# Substitutions in a minibinder against a bacterial tyrosine kinase

A leucine on an accessible β-strand sits at the center of this site, where a binder can pair with its backbone and pack around its side chain. The target is a non-specific protein-tyrosine kinase from the Terrabacteria group, possibly a single domain of it, and the binder has 68 residues. All structures and effects on binding are computed, and none has been tested experimentally.

Target: MGTNRFTTIAKFQPGVPFVEAYGLLLVSLVLGQNGNPVSVVAITSANEGAGTTTTALNLGMMVARTGRKSLIVDANLRKPDMHTAFGFDQAPGIAEVLSGQKQAAEVVRPTNITNLAVLAAGKAAVPPQALLTPQRLAPLVTDLRGRFEFIVIDTPPVLRFPDTLNLARIADGMVLVVPADGGSRRAQVEARRRLERVDAKILGAVLNKVSAREAAALSS

Starting binder: DDDAELFTVVLMAKDPDPWQGEDGAAMNALLDYLDANAVYRASGSEADREEAVRRFAKLIKLVREVNQ

This is the structural model for those sequences.
Amino acid sequence: MGTNRFTTIAKFQPGVPFVEAYGLLLVSLVLGQNGNPVSVVAITSANEGAGTTTTALNLGMMVARTGRKSLIVDANLRKPDMHTAFGFDQAPGIAEVLSGQKQAAEVVRPTNITNLAVLAAGKAAVPPQALLTPQRLAPLVTDLRGRFEFIVIDTPPVLRFPDTLNLARIADGMVLVVPADGGSRRAQVEARRRLERVDAKILGAVLNKVSAREAAALSS
Amino acid sequence: DDDAELFTVVLMAKDPDPWQGEDGAAMNALLDYLDANAVYRASGSEADREEAVRRFAKLIKLVREVNQ
């Protein structure tokens, strides 16, 4: 399988901090905030290299482990990568659905992980922002909500492209992934401001890429 | 990227504004940690490493309090 380049929860025992972090993320999202359950979550970052694809993959896998029908959607048409985690071709995927060439049922792919399916990015014949509009996305997301109990959407960096702002409008909320090894205060504050301008609900943040050196501080 | 064990920290915000109240303290501690870590990455000094570690510990303490 093509997941060897990703640090996945499958590589660890259930009780280690890495796995427990994704368990906490899932529990918090499923219970919702103030009784408003969340079932469609978009994963973004301020800049490239934060680990959004890894985060989306691990959350989707964690959902599947609970017995819920889990879908990971690769909406990063700028640098599609989710398909490589499963050894799938990039196309067909969401680009073909949004352009009217395929129906979602034709392109959603089961994986070798029980309860986990993937909708790959596909190959857009037009710029991604022309496909990733709320008008095109809303019917697709409504259909997918009818088929899956939880949907995780991997998105491109919010400071580079408008795509994520449109995706935010059809998700129940956003998770902001922040890399320890290159994140900056300014980038995270600006990402927040852009999401707030479109009234996106920021459900929380994931601090990713914490080194073993920093993790050791938790033990002392 | 060569770490034998990556660590992920989760902060779930209360509705409506994750940047206010107790959630805001943890989010600001996250930002404060990023500042110190950037300084350490540029300098490589032991003093800057120690400051980054101190801010990380503060962040984790606040995250645990918010998540309870």
């Amino acid at each position: 399988m093509g997941t060897n380049r990703f640090t996945t929860i499958a590589k660890f025992q259930p009780g280690v901090p890495f796995v427990e972090a994704y368990g906490l993320l899932l529990v918090s999202l499923v219970l919702g905030q103030n009784g408003n359950p969340v079932s469609v979550v978009a994963i973004t970052s301020a800049n490239e290299g934060a680990g959004t694809t890894t985060t989306a993959l691990n959350l989707g896998m964690m959902v599947a482990r609970t017995g819920r029908k889990s879908l990971i959607v690769d909406a990063n048409l700028r640098k599609p990568d989710m398909h490589t985690a499963f050894g799938f071709d990039q196309a067909p995927g969401i680009a073909e659905v949004l352009s009217g060439q395929k129906q979602a049922a034709e392109v959603v792919r089961p994986t070798n992980i029980t309860n986990l399916a993937v909708l790959a990015a596909g190959k857009a014949a037009v710029p991604p922002q022309a496909l990733l509009t709320p008008q095109r996305l809303a019917p697709l997301v409504t259909d997918l909500r009818g088929r899956f109990e939880f949907i995780v959407i991997d998105t491109p960096p919010v400071l580079r492209f408008p795509d994520t702002l449109n995706l935010a409008r059809i998700a129940d909320g956003m998770v902001l992934v922040v890399p320890a090894d290159g994140g900056s205060r300014r980038a995270q504050v600006e990402a927040r401001r852009r999401l707030e301008r479109v009234d996106a609900k920021i459900l929380g943040a994931v601090l990713n890429k914490v080194s073993a050196r920093e993790a050791a501080a938790l033990s002392s | 990227d060569d770490d034998a064990e990556l660590f992920t920290v989760v902060l779930m915000a209360k509705d409506p504004d994750p940047w206010q109240g107790e959630d805001g303290a943890a989010m600001n501690a996250l930002l404060d940690y990023l500042d110190a870590n950037a300084v350490y990455r540029a300098s490589g000094s032991e003093a800057d490493r120690e400051e980054a570690v101190r801010r990380f510990a503060k962040l984790i303490k606040l995250v645990r309090e918010v998540n309870q």

Binder residues 8–12 form a strand that pairs with the target's stretch from L203 to that leucine, L207. Binder helix 2 lies across target residues 178–188, and helix 3 meets target E214 and L218. Substitutions always refer to the binder, and each mutant is built on the running best, initially the starting design.

## Mutant 1: A4→V + D15→E + Y33→F + F56→Y

Y33 in helix 2 packs against target A180, L207 and E214, hydrogen-bonding to the glutamate. F56 in helix 3 rests on target V210, E214 and L218. A4 in helix 1 has no steady partner, and loop residue D15 grazes target Q33 and N34.

Predicted binding strength seems level with the running best, which stays.

F33 keeps target A180 and L207 without the hydrogen bond, while Y56 covers target L207, V210 and L218. The rings probably matter more here than their hydroxyls.

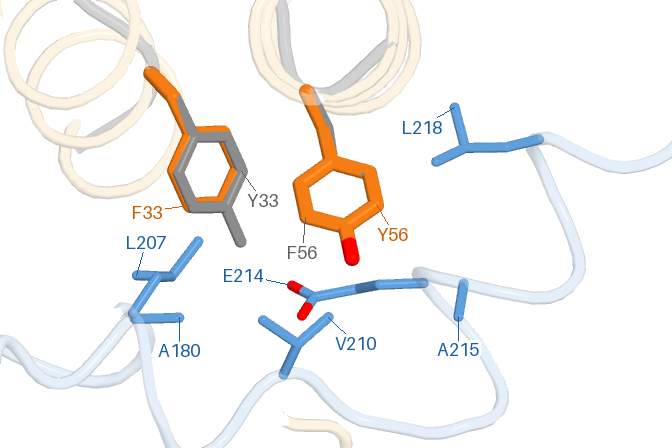
F56→Y and Y33→F near target A180, L207, V210, E214 and L218, with old side chains gray, new ones orange and target residues blue. Dashes in these pictures mark polar contacts in a single prediction; the text follows the consensus of the predictions, so the two can differ.

## Mutant 2: A4→H + E5→D + F7→W + N37→D

F7, just before the strand, packs on target P17, V210, A215 and L218 and pairs with the V210 backbone. N37 in helix 2 hydrogen-bonds to the target A180 backbone. E5 brushes target V210 and A212, and A4 is free.

Swapped into the running best, these changes impair modeled binding and are dropped.

W7 retains the packing but loses the backbone bond. D37 gives up its hydrogen bond and sits near target E214, so charge repulsion is a plausible cost.

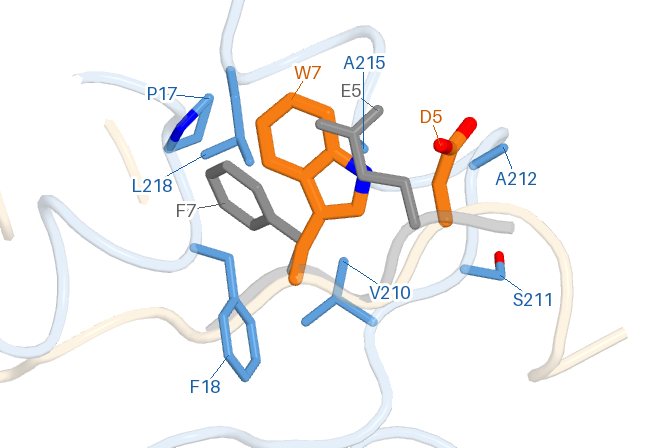
F7→W and E5→D beside target P17, V210, A212, A215 and L218.

## Mutant 3: V9→T + L11→P + D32→N

V9 and L11 make the strand's backbone hydrogen bonds to target L207 and A205. D32 in helix 2 forms a salt bridge with target R185.

Computed affinity falls relative to the running best, and the mutant is set aside.

The binder shifts: both backbone pairings disappear, T9 meets target L25 and S28, and N32 only hydrogen-bonds to target R185. Proline lacks an amide hydrogen, which likely disrupts the sheet.

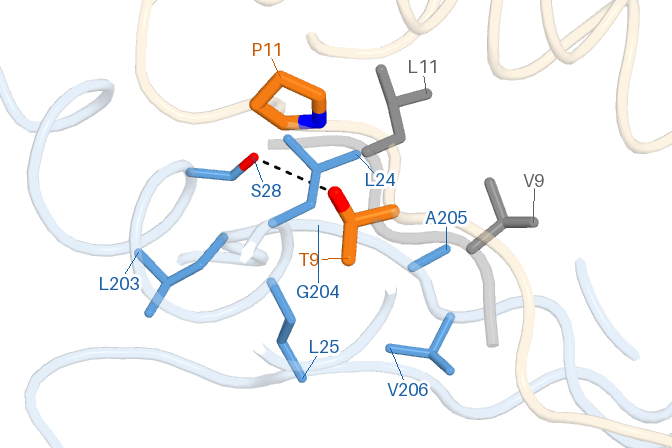
V9→T and L11→P near target L25, S28, L203 and A205, with the old binder laid onto the new pose.

## Mutant 4: F7→W + L31→Q + Y33→N + L34→F

In helix 2, L31 lies on target R185 and Q188, Y33 covers target L207, and L34 fits against target V178, G183 and S184. F7 occupies the patch around target V210.

Against the running best, this variant loses heavily on predicted affinity and is discarded.

No reliable bound structure emerges, so contacts offer no explanation. The polar replacements may remove needed packing, or F34 may crowd its site.

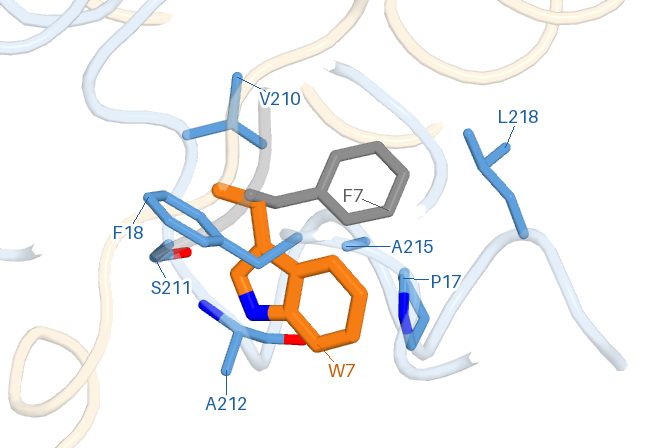
F7→W with target P17, V210, A215 and L218.

## Mutant 5: E5→Q + V9→L + L30→V + L34→I

V9 and helix 2 residue L30 both pack on target L207. L34 contacts target V178, G183 and S184, while E5 skims target A212.

After these substitutions, the binder is expected to hold on more loosely than the running best, which stands.

Q5 settles on target A212 and I34 keeps the leucine's partners, but L9 and V30 only graze target L207, and L9 loses its backbone bond. Looser packing may contribute, as may placing β-branched residues in a helix.

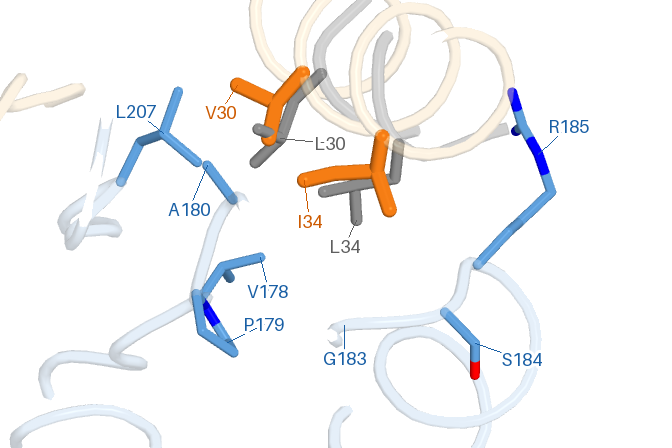
L34→I and L30→V near target V178, G183, S184 and L207.

## Mutant 6: E5→A + V10→W + W19→F + D35→N

Strand residue V10 faces target A21 and L25, and loop residue W19 lies on target R192. D35 in helix 2 salt-bridges target R185. E5 is peripheral.

Modeled binding strength seems far lower than for the running best, so nothing carries forward.

W10 pushes in among target L25, S28, V175 and V206, F19 adds target I202, and N35 loses the salt bridge. The extra contacts may reflect crowding, and the missing charge could add to the cost.

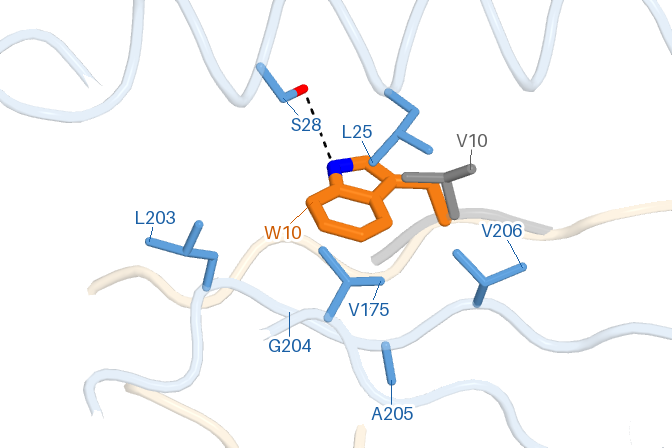
V10→W among target L25, S28, V175 and V206.

## Mutant 7: A13→L + K14→D + L34→Y

Just past the strand, A13 hydrogen-bonds through its backbone to target Q33 and L203, and K14 brushes target Q33. L34 sits against target V178 and the G183 loop.

Introduced into the running best, these changes sharply impair predicted binding and are dropped.

L13 keeps only the bond to target L203. Y34 hydrogen-bonds to the backbone of target G182–S184, but neighboring binder residues Y33 and D35 lose packing. The larger ring may be prying helix 2 away.

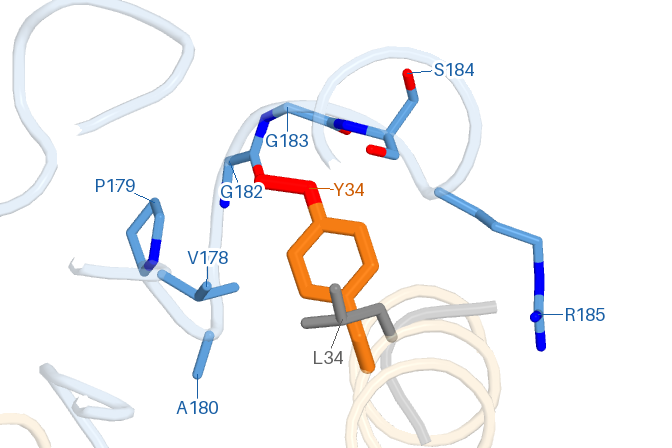
L34→Y beside target V178, A180 and G182–S184.

## Mutant 8: L11→Y + W19→E + M27→V + L34→F

L11 pairs with target A205, on which helix 2 residue M27 also packs. W19 covers target R192, and L34 abuts target V178.

Computed affinity falls steeply, leaving the running best in place.

The complex has no dependable pose to interpret. An aromatic at position 34 again accompanies a large loss, though any of the other substitutions could contribute.

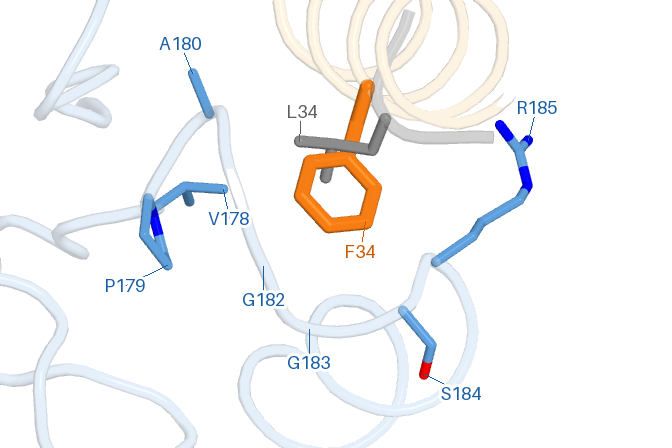
L34→F with target V178, G183, S184 and R185.

## Mutant 9: D3→T + A13→F + N67→F

A13 makes backbone bonds to target Q33 and L203. Near the binder's ends, D3 has no steady partner and N67 grazes target L24.

Against the running best, this variant ties on predicted affinity and is not adopted.

F13 packs on target I202–G204 and F67 on target L24, while binder L30 loses target L207. Gains and losses may cancel. Bulk at position 13 seems tolerable, making L13 a less likely cause in mutant 7.

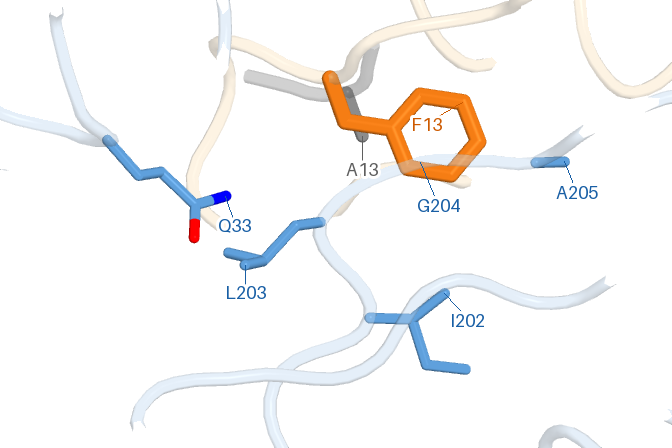
A13→F near target Q33, I202, L203 and G204.

## Mutant 10: F7→M + V9→L + V10→A + D17→N

F7, V9 and V10 pack on target V210, L207 and L25, respectively. Loop residue D17 sits near the like-charged target E196.

After these substitutions, the binder is expected to hold on about as tightly as the running best, which remains.

M7 and L9 lose their backbone bonds, A10 keeps target L25, and N17 removes the repulsion. Binder W19 moves onto target G204 and A205, and binder Q20 reaches target E196. These gains may offset the weaker pairing, and L9 alone need not explain mutant 5.

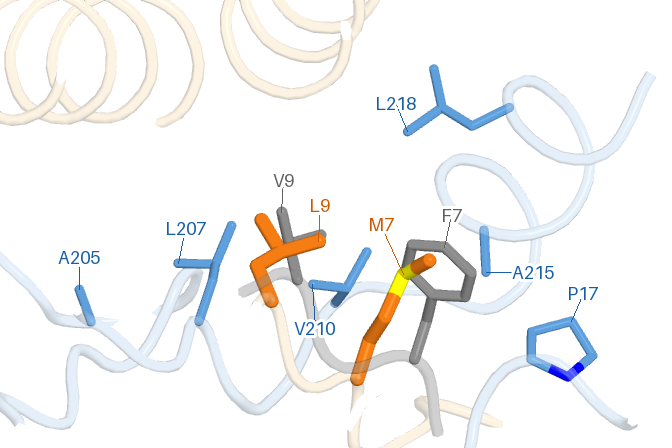
F7→M and V9→L near target P17, L207, V210 and A215.

## Mutant 11: L6→V + F7→R + Q20→H + E22→D

L6 in helix 1 skims target F18, K209 and V210, and F7 packs around target V210. Loop residues Q20 and E22 have no steady partners.

Predicted binding strength seems higher, and this mutant becomes the running best.

V6 packs on target K209, and R7 pairs with the backbone of target K209 and V210. H20 hydrogen-bonds to target E196 and the I202 backbone, while D22 salt-bridges target R192 and R193. The newly engaged loop and extended pairing both plausibly help, but their shares cannot be separated.

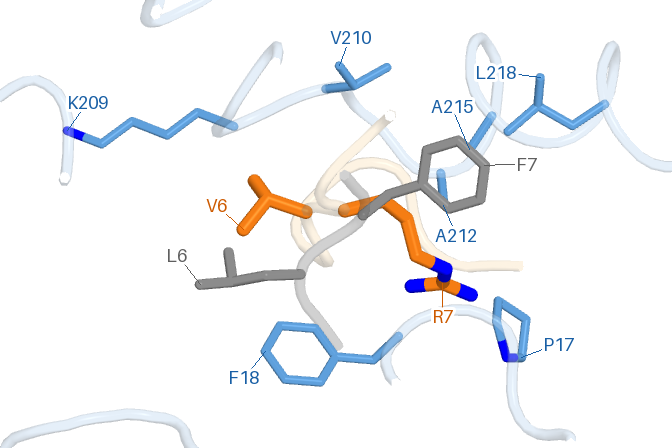
F7→R and L6→V near target F18, K209, V210 and A215.

## Mutant 12: A4→K + P18→A + R49→Q

R49 in helix 3 packs against target R213, putting like charges together. A4 and loop residue P18 make no steady contact.

Swapped into the running best, these changes boost modeled binding and all carry forward.

Q49 keeps the packing and hydrogen-bonds to target R213. K4 and A18 remain free, so relieved repulsion is the simplest inference, although binder V6 and R7 also gain packing on target F18 and V210.

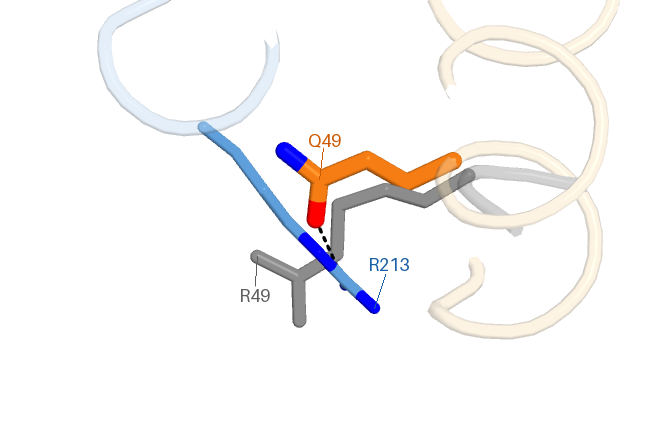
R49→Q beside target R213.

## Mutant 13: R7→K + M12→A + K14→F + L34→F

R7 pairs with target K209 and V210. M12 ends the strand, nestled among target L25, S28, L29, L203 and G204. K14 grazes target Q33, and L34 packs on target V178 and G183.

Computed affinity falls far below the running best, and the mutant is discarded.

K7 keeps only its backbone bond to target V210, A12 leaves the pocket largely empty, and F14 meets target S28. F34 reaches target Q188, which binder L31 loses. Both the cavity and the crowding are plausible causes.

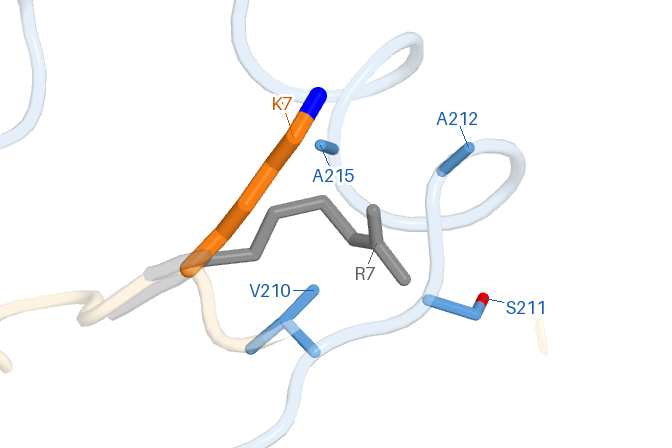
R7→K beside target V210, S211, A212 and A215.

## Mutant 14: E5→R + L30→H + E46→K + I60→V

In helix 3, E46 salt-bridges target R213 and I60 packs on target L218. L30 lightly touches target V178, A205 and L207, and E5 brushes target K209.

Against the running best, this variant loses on predicted affinity and is dropped.

K46 has no steady partner, V60 keeps target L218, and R5 stays marginal. H30 brings a polar ring against target V178. That mismatch and the broken salt bridge may both cost binding.

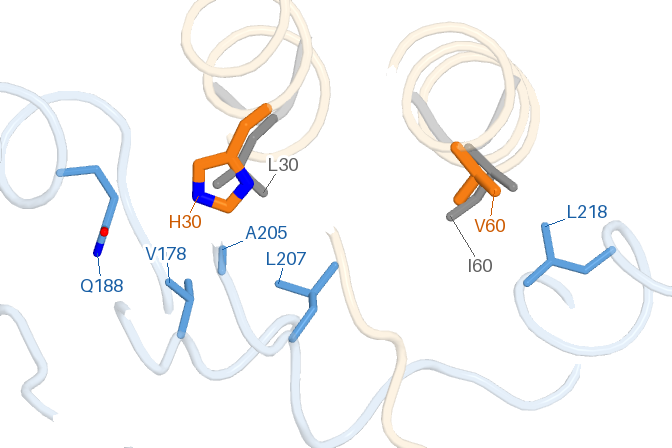
L30→H and I60→V near target V178, A205, L207 and L218.

## Mutant 15: K4→D + T8→A + L11→I

T8 begins the strand, packing on target F18 and hydrogen-bonding to target N208. L11 pairs with and packs on target A205. K4 is free.

After these substitutions, the binder is expected to hold on more loosely than the running best, which is retained.

I11 preserves the pairing but packs on target L207, and D4 grazes target V210. A8 loses both the hydrogen bond and firm packing, the likeliest cost.

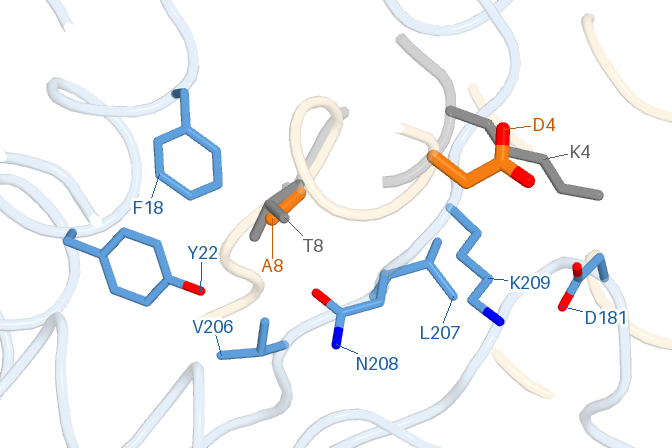
T8→A and K4→D near target F18, Y22, N208 and K209.

## The resulting design

The overall best is mutant 12, carrying A4→K + L6→V + F7→R + P18→A + Q20→H + E22→D + R49→Q. It is predicted to bind far better than the start, with a confidently modeled interface.

Final binder: DDDKEVRTVVLMAKDPDAWHGDDGAAMNALLDYLDANAVYRASGSEADQEEAVRRFAKLIKLVREVNQ

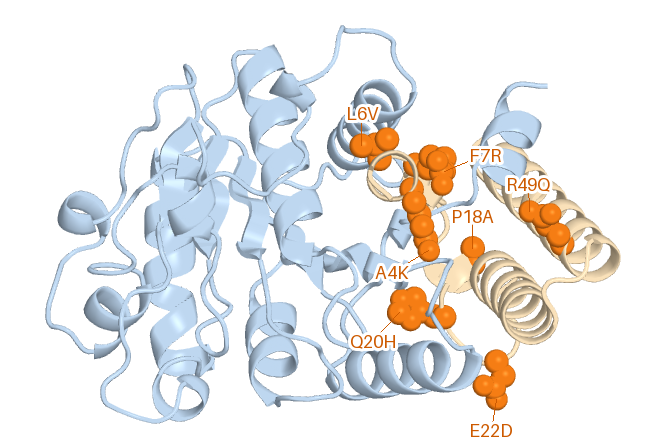
The final complex, with the target pale blue, the binder pale orange and side chains that differ from the start as orange spheres.

## What the target wants

Every mutant combines substitutions, so individual preferences are inferences. The predictions favor a binder strand that pairs with target A205 and L207 and extends through position 7 to target K209 and V210. They favor threonine at binder position 8 for target N208, a small nonpolar residue at 10, and a long one at 12 for the pocket at target L25 and L29.

On the binder helices, the favored pattern is leucine at 30, 31 and 34, with aromatics at 33 and 56 over target L207. Around this core, the models favor complementary polar groups: binder D32 and D35 for target R185, H20 for target E196, D22 for target R192 and R193, and E46 with neutral Q49 for target R213.

The predictions disfavor proline in the strand, tryptophan at binder position 10, an acid at 37 and positive charges facing target R213. Most consistently, every mutant with an aromatic at binder position 34 shows a large predicted loss, even when it adds contacts.